The starting design is a 71-residue, three-helix minibinder modelled against adenine phosphoribosyltransferase from Ecdysozoa.

Target sequence: MSSDKEDIEFLKGCLKSYPDFPNKGILFQDIFSLLSQPEAFGKLKKLLVSRAKTVAPQIDVVVGLDSRGFLFGPIIALELGIPFLPVRKKGKLPGKVFTESYQLEYGEDILEMQDGVIKEGQKALIVDDLIATGGTMEAACKLVQRAGGSVSCCLVVIELTELRGREKLVAPVEYLMQY

Starting binder: SRETAQRILRAAMMKVAYASVFSDLPPEEAERIANEHLARLRAVAGQDLSDEEAVRRMRGIVDNAYHWLNF

Predicted starting complex, target first:
């Protein structure tokens, strides 16, 4: 059996990069390249589930940010036997919702999460593929708090450390890779 | 420093590009919006700013790109 360190190195080797895509001067990291290689995908699942169990011994709900958190959040929720709850931009979720706006330099953005899943005192794991500025993750943390829950951890595949997004968050960030 | 500003810029540009690729907008519109924000990021990187201020400015531009890319 390979170690977590070996599995992460395997994933780094499988993650495909595309220069000058979508724009000149960009080096695009293609998260789907991990999903299209079944051995990489299996290791990715194993690592995410293991991290969720290790860093948050009691999690009641997995909250996933639209849309790449939807790739991983349900998998984790299923393995843990707990509900998955999406966070989306305003107007995309039916029923009663909690809303959270956050201020931008040039406006604001609004995120929503459905009422009725998180109960008072419950603990959430928030999942996304990548964290950069931390803005959407911070809003997701606030939505969980509005529902009466608390955030145990924010779990991502990739953290872009130079933007210091984790500094905005009320919960620790767990990652598989940093850039 | 100039090297640090370039590392911050690379991370910010990668995220704007990421938001562009996963946007629900038509590809030409997403590309136009992304290019506008990439230009703003490059302009910030060319200024004589502390690392703290460069990060703050670039985070704001990236978050604004999320908004306009409907990400």
């Amino acid at each position: 059996m390979s170690s977590d360190k070996e599995d992460i190195e395997f994933l780094k080797g499988c993650l495909k990069s595309y220069p000058d895509f979508p724009n000149k001067g960009i080096l695009f990291q293609d998260i789907f390249s991990l999903l299209s290689q079944p051995e990489a995908f299996g290791k990715l699942k194993k690592l995410l589930v293991s991290r969720a169990k290790t860093v948050a011994p009691q999690i009641d709900v997995v909250v996933g940010l639209d849309s790449r958190g939807f790739l991983f959040g349900p998998i984790i929720a299923l393995e843990l036997g707990i509900p998955f709850l999406p966070v989306r931009k305003k107007g995309k979720l039916p029923g009663k919702v909690f809303t959270e706006s956050y201020q931008l330099e040039y406006g604001e953005d609004i995120l929503e999460m459905q009422d009725g899943v998180i109960k008072e005192g419950q603990k959430a794991l928030i999942v996304d593929d990548l964290i950069a500025t931390g803005g959407t993750m911070e809003a997701a943390c606030k939505l969980v708090q509005r529902a009466g829950g608390s955030v145990s951890c924010c779990l991502v595949v990739i953290e872009l450390t130079e933007l210091r997004g984790r500094e905005k968050l009320v919960a620790p960030v767990e990652y598989l890779m940093q850039y | 420093s100039r090297e640090t500003a370039q590392r911050i810029l690379r991370a910010a540009m990668m995220k704007v590009a990421y938001a562009s690729v996963f946007s629900d907008l038509p590809p030409e519109e997403a590309e136009r919006i992304a290019n506008e924000h990439l230009a703003r990021l490059r302009a910030v990187a060319g200024q004589d700013l502390s690392d703290e201020e460069a990060v703050r400015r670039m985070r704001g531009i990236v978050d604004n790109a999320y908004h306009w890319l409907n990400f």

Helix 1 of the binder runs from target Glu162 and Leu163, past Asp129, to the aromatic target residues Phe21, Phe28 and Phe32. Helix 2 meets the target loop holding Asn23 and Ile26, while helix 3 passes over target Arg164, Thr133 and Leu104. All structures and binding effects described here are computed, not measured. Each design changes binder residues and is compared with the baseline, the best design so far.

## Design 1: position 22

The change p.Phe22His replaces a helix 1 ring lying against target Phe32 and Arg68. It comes out ahead in the prediction and becomes the baseline. Histidine keeps both partners, and its smaller, more polar ring may better suit a site bordered by arginine.

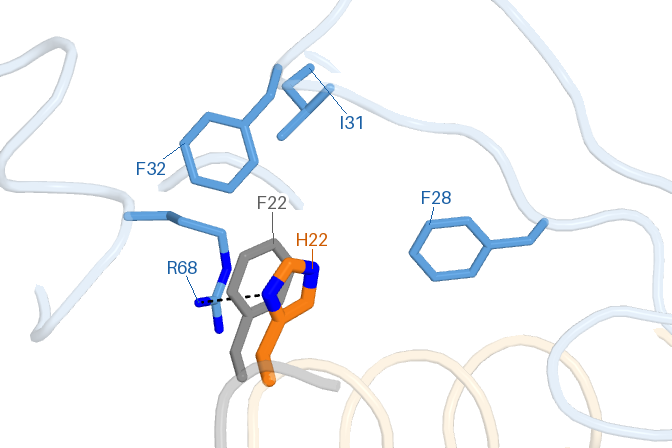
Binder p.Phe22His, with the old side chain gray, the new one orange, and target Phe28, Ile31, Phe32 and Arg68 blue. These views use one predicted model apiece and draw its polar contacts as dashes; some don't hold up in repeat predictions, and the text doesn't count them.

## Design 2: positions 8 and 18

In p.Ile8Trp + p.Tyr18Lys, the isoleucine only grazes target Glu162 and Leu163, whereas the tyrosine nestles among target Phe28, Arg68 and Leu130 and hydrogen-bonds to Asp129. The design scores far below the baseline. No reliable binding pose emerges. Losing the tyrosine's ring and hydroxyl is a plausible cause, but the bulky tryptophan could also contribute.

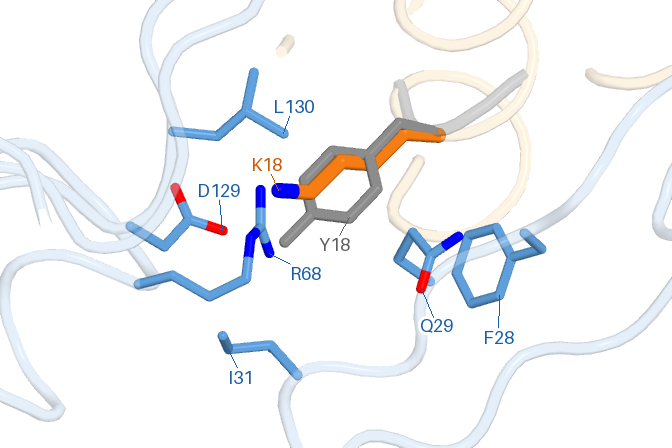
Binder p.Tyr18Lys, overlaid on the earlier pose, with target Phe28, Arg68, Asp129 and Leu130.

## Design 3: positions 22 and 67

The pair p.His22Glu + p.His67Val replaces one histidine touching target Phe32 and Arg68, and another touching target Leu104 and hydrogen-bonding to Asp109. It is predicted to be harmless, and the baseline stays. Glutamate gains a salt bridge to target Arg68 and a hydrogen bond to Ser67, while valine keeps only target Leu104. Binder Tyr18 also loses target Asp129, so gains and losses may cancel.

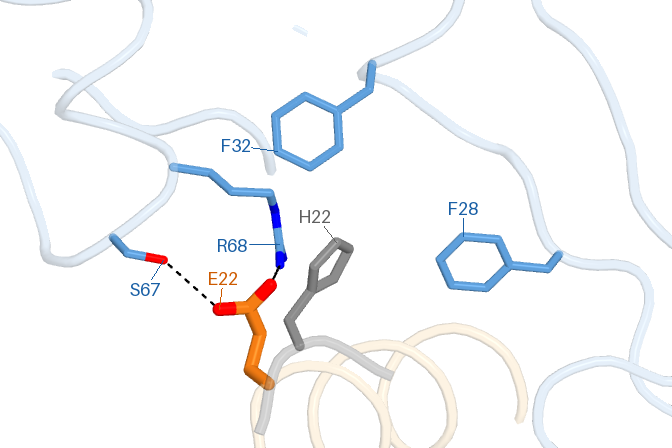
Binder p.His22Glu with target Phe32, Ser67 and Arg68.

## Design 4: positions 15 and 71

Next is p.Lys15His + p.Phe71Asp. The lysine rests on target Leu130 and Ala132; the terminal phenylalanine leans on target Arg68, its backbone hydrogen-bonded to Lys89. The design scores about level with the baseline and is not kept. Histidine retains only target Ala132, while aspartate forms a salt bridge with target Arg68, perhaps offsetting the lost contacts.

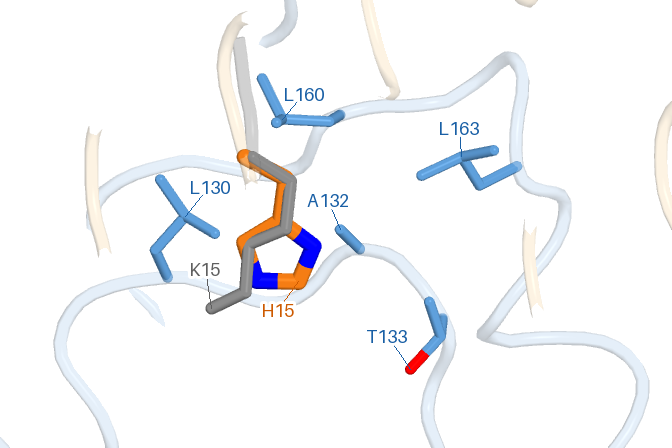
Binder p.Lys15His with target Leu130, Ala132 and Thr133.

## Design 5: position 12

The change p.Ala12Met lengthens a helix 1 side chain that just brushes target Leu163. It is predicted to be very harmful and is dropped. The binder cannot be placed with confidence, which suggests that this lightly contacting position has little spare room.

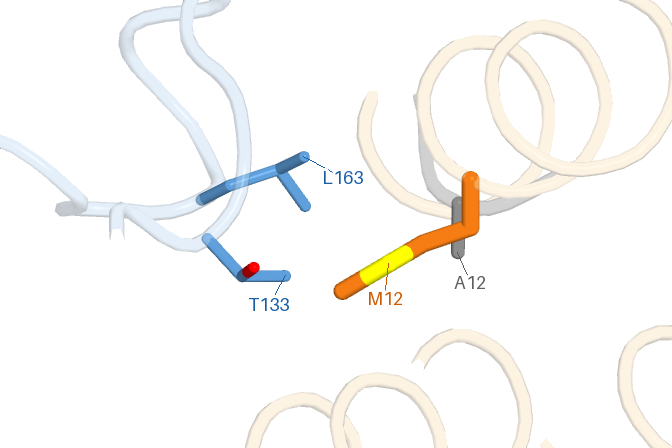
Binder p.Ala12Met with target Thr133 and Leu163.

## Design 6: position 70

Near the binder's C-terminus, p.Asn70Trp replaces a residue in marginal contact with target Lys89. It comes out far behind in the prediction. There is no trustworthy pose to inspect, but a large, mostly nonpolar ring may fit this polar neighbourhood poorly.

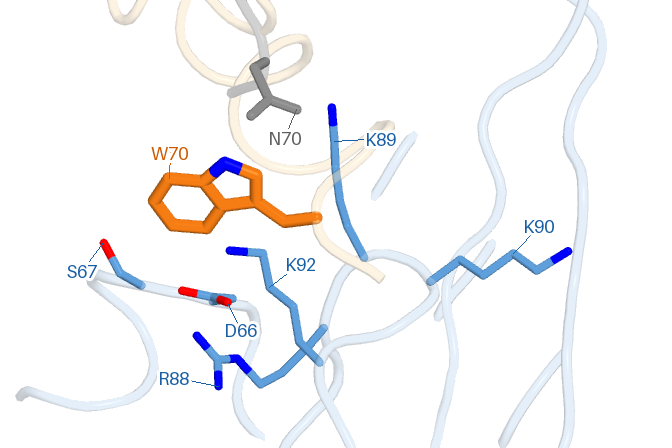
Binder p.Asn70Trp, overlaid on the earlier pose, with target Arg88, Lys89, Lys90 and Lys92.

## Design 7: positions 7 and 17

In p.Arg7His + p.Ala17Ile, the arginine forms a salt bridge with target Glu162, and the alanine sits against target Pro22 and Ile26. The pair scores far below the baseline and yields no dependable pose. Histidine, shorter and mostly neutral, would struggle to keep the bridge, and branched isoleucine could crowd the target loop. Either might be responsible.

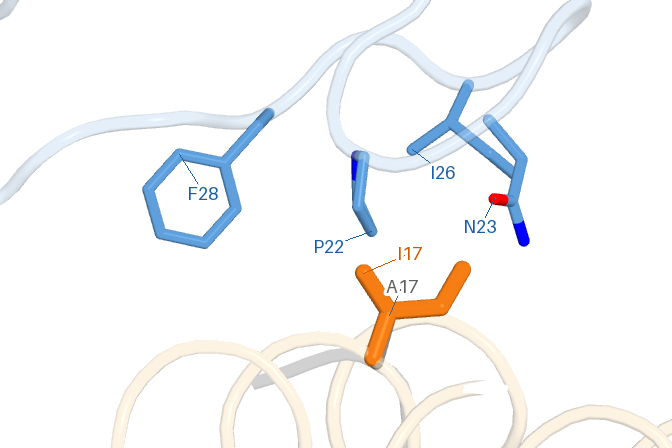
Binder p.Ala17Ile with target Pro22, Asn23, Ile26 and Phe28.

## Design 8: positions 17 and 66

The pair p.Ala17Gly + p.Tyr66Asp alters the same alanine beside target Pro22 and Ile26, plus a tyrosine skimming target Lys89, Tyr102, Asp109 and Thr136. It scores far above the baseline, and both changes are carried forward. Glycine makes only faint contact and aspartate no lasting contact, but binder Met13 now reaches target Gly25, and binder Leu38 reaches target Ile26. Removing bulk may let the binder settle against this loop, though neither change can be credited separately.

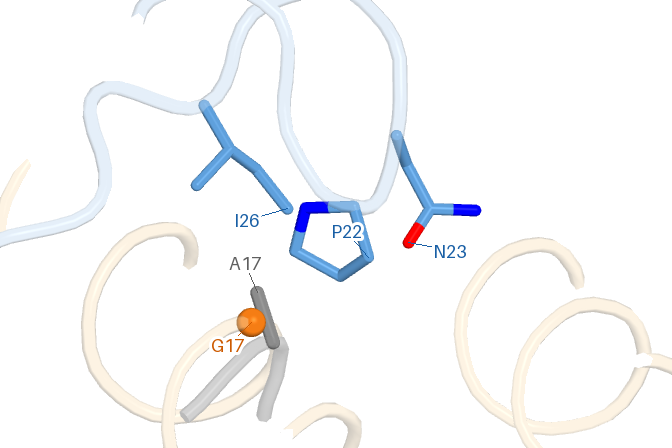
Binder p.Ala17Gly with target Pro22, Asn23 and Ile26.

## Design 9: positions 12 and 60

With p.Ala12Ile + p.Gly60Lys, larger side chains replace residues that lightly touch target Leu163 and Glu105, respectively. The combination is predicted to be very harmful. Isoleucine presses on target Leu163 while binder Ala11 loses that contact, and lysine finds no stable partner. As with methionine, crowding at binder position 12 is plausible, although the lysine may share the blame.

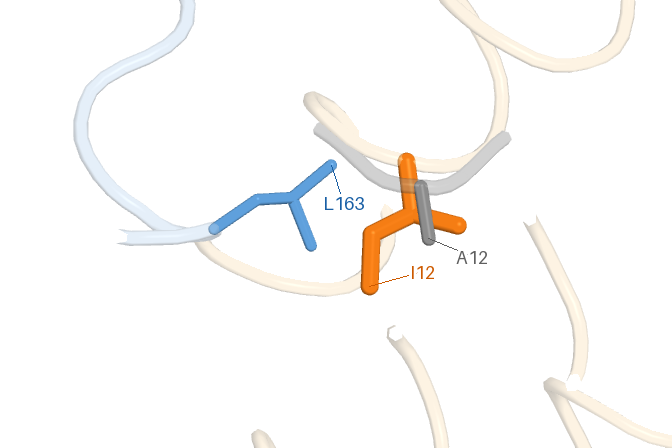
Binder p.Ala12Ile with target Leu163.

## Design 10: positions 18 and 22

In p.Tyr18Arg + p.His22Trp, the outgoing tyrosine hydrogen-bonds to target Asp129, and the histidine meets target Phe32 and Arg68. The design comes out far behind in the prediction, without a credible pose. Arginine could in principle pair with that aspartate, but lost aromatic packing, tryptophan's size or both may outweigh any benefit.

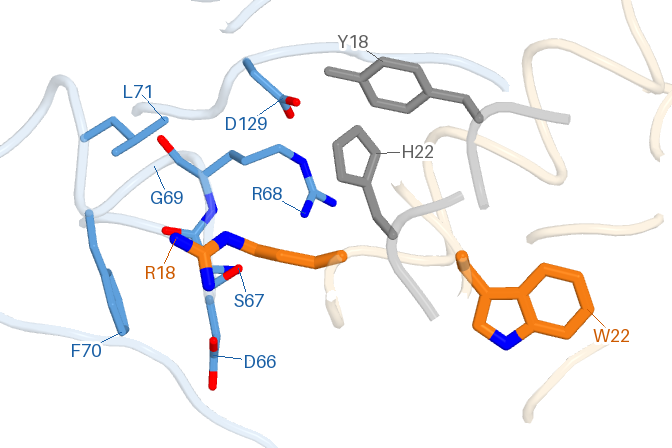
Binder p.Tyr18Arg + p.His22Trp, overlaid on the earlier pose, with target Ser67, Arg68, Phe70 and Asp129.

## Design 11: positions 34 and 55

The pair p.Ala34Met + p.Val55Leu enlarges a helix 2 alanine that scarcely reaches target Asn23 and a helix 3 valine resting on target Leu163 and Arg164. It is predicted to be helpful and becomes the baseline. Methionine lies across target Pro22 and Asn23, and leucine keeps valine's partners. Added nonpolar packing from either may outweigh the loss of binder Glu52's salt bridge to target Arg164.

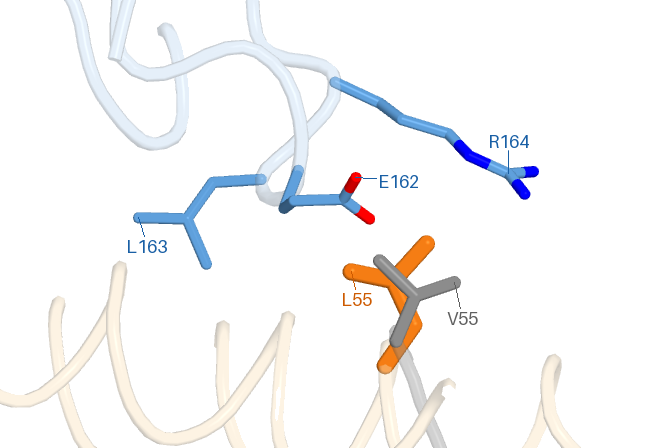
Binder p.Val55Leu with target Glu162, Leu163 and Arg164.

## Design 12: positions 11 and 13

Next, p.Ala11Tyr + p.Met13Glu replaces an alanine on target Leu163 and a methionine on target Gly25 and Ile26. The design scores below the baseline. Tyrosine adds target Leu160, Glu162 and Tyr179, hydrogen-bonding to the last one's backbone, but glutamate hardly reaches target Ile26, and binder Lys15 leaves target Leu130. The lost packing may matter more than the new contacts.

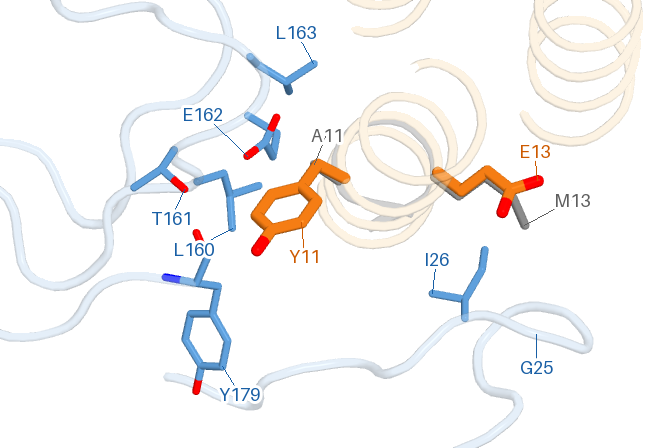
Binder p.Ala11Tyr + p.Met13Glu with target Gly25, Ile26, Leu160, Leu163 and Tyr179.

## Design 13: position 22

Here p.His22Trp alone replaces the ring against target Phe32 and Arg68. It comes out far behind in the prediction, and the binder's placement is uncertain. Tryptophan is thus enough for a large predicted loss even with binder Tyr18 intact. Since phenylalanine, histidine and glutamate are all accommodated, size is the likely problem.

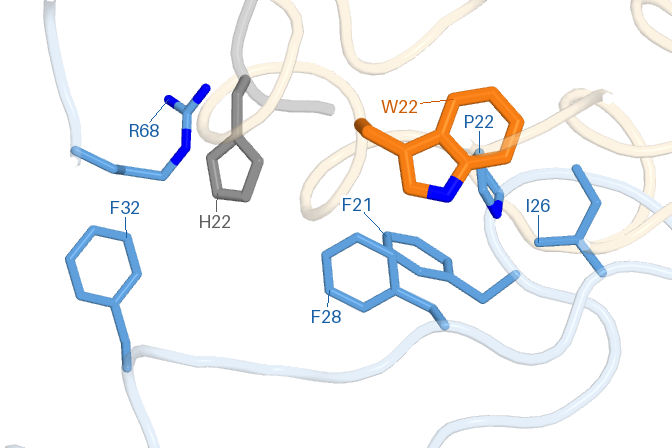
Binder p.His22Trp, overlaid on the earlier pose, with target Phe21, Phe28, Phe32 and Arg68.

## Design 14: positions 21 and 40

In p.Val21Glu + p.Arg40Met, the valine contacts target Phe21, Pro22 and Phe28, and the arginine forms a salt bridge with target Glu105. The pair is predicted to be harmless, leaving the baseline in place. Glutamate keeps valine's partners, probably through its nonpolar stem. Methionine has no persistent contact, suggesting that the bridge is dispensable.

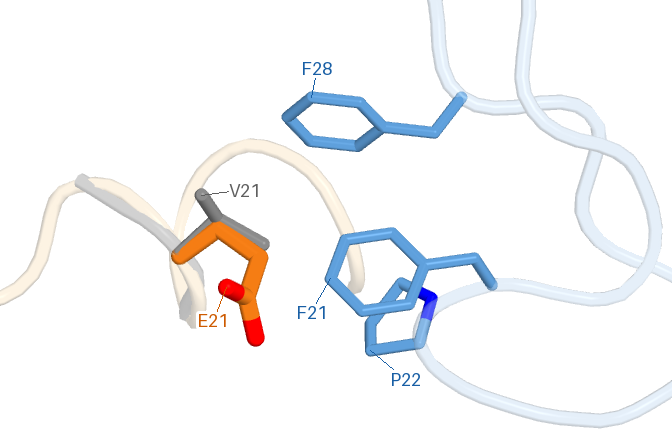
Binder p.Val21Glu with target Phe21, Pro22 and Phe28.

## Design 15: positions 13 and 59

The pair p.Met13Trp + p.Arg59Tyr replaces the methionine on target Gly25 and Ile26, and an arginine that hydrogen-bonds to the backbone of target Thr133, Leu163 and Arg164, near the like-charged Lys168. It comes out behind in the prediction. Tryptophan keeps methionine's partners; tyrosine removes the charge repulsion but loses the bond to target Thr133. That loss, or binder Lys15, Arg42 and Asn64 shedding contacts, may explain the result.

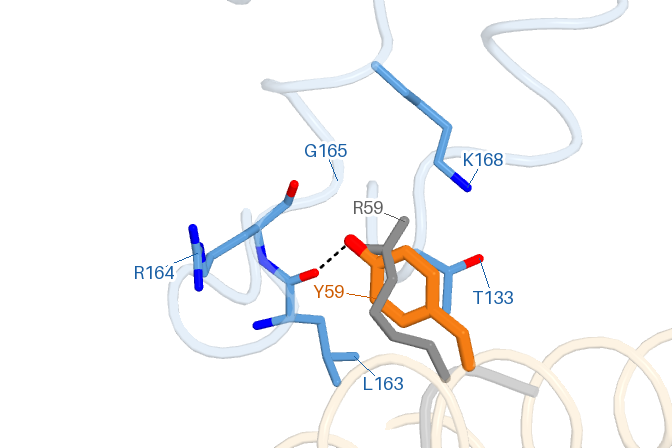
Binder p.Arg59Tyr with target Thr133, Leu163, Arg164 and Lys168.

## Design 16: positions 21 and 63

With p.Val21Phe + p.Asp63Tyr, rings replace the valine on target Phe21, Pro22 and Phe28 and an aspartate hydrogen-bonded to target Thr133. The design scores below the baseline. The new phenylalanine misses target Pro22, and tyrosine trades target Thr133 for Leu104 and Gly135. Binder Lys15, Tyr18 and Arg59 also lose contacts, so the added bulk may shift the interface.

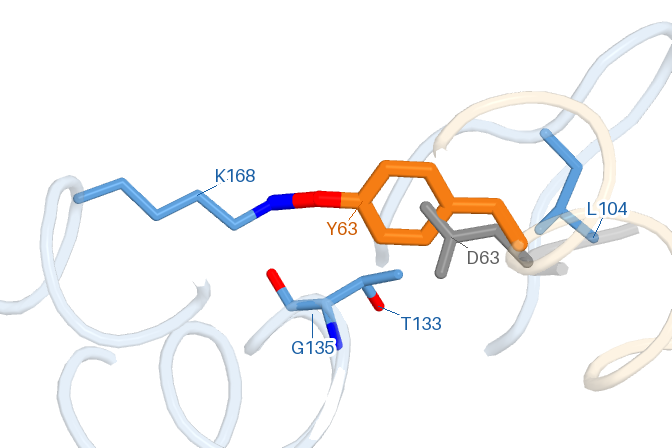
Binder p.Asp63Tyr with target Leu104, Thr133 and Gly135.

## The best design and what the predictions favor

Design 11 ranks highest, far ahead of the start in the prediction. It carries p.Ala17Gly + p.Phe22His + p.Ala34Met + p.Val55Leu + p.Tyr66Asp, and its interface is modelled with confidence.

Final binder: SRETAQRILRAAMMKVGYASVHSDLPPEEAERIMNEHLARLRAVAGQDLSDEEALRRMRGIVDNADHWLNF

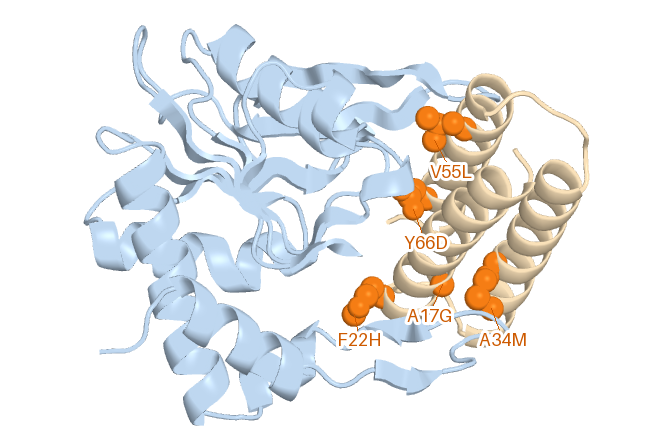
The final complex, with the target pale blue, the binder pale orange and side chains that differ from the start as orange spheres.

On helix 1, the predictions favor keeping binder Tyr18, whose ring and hydroxyl suit target Phe28 and Asp129, alongside a modest polar ring at position 22 by target Arg68. Binder Met13, Val21, Met34 and Leu38 supply nonpolar surface for the target loop spanning Phe21 to Ile26, while binder Ala11, Met14 and Leu55 cover target Leu160 and Leu163. On helix 3, they favor keeping the hydrogen bonds from binder Arg59 and Asp63 to target Thr133.

Small side chains are preferred at binder positions 12 and 17, with aspartate at 66, although the evidence for 17 and 66, like most here, comes from paired changes. The clearest things to avoid are bulk at position 12 and tryptophan at 22 or 70, each predicted to be very harmful alone. Designs with a positive charge at 18, or new rings at 11, 59 or 63, also fall behind, though always with another change present. Overall, the predictions favor a close fit that preserves the central contacts over large side chains that reach for more.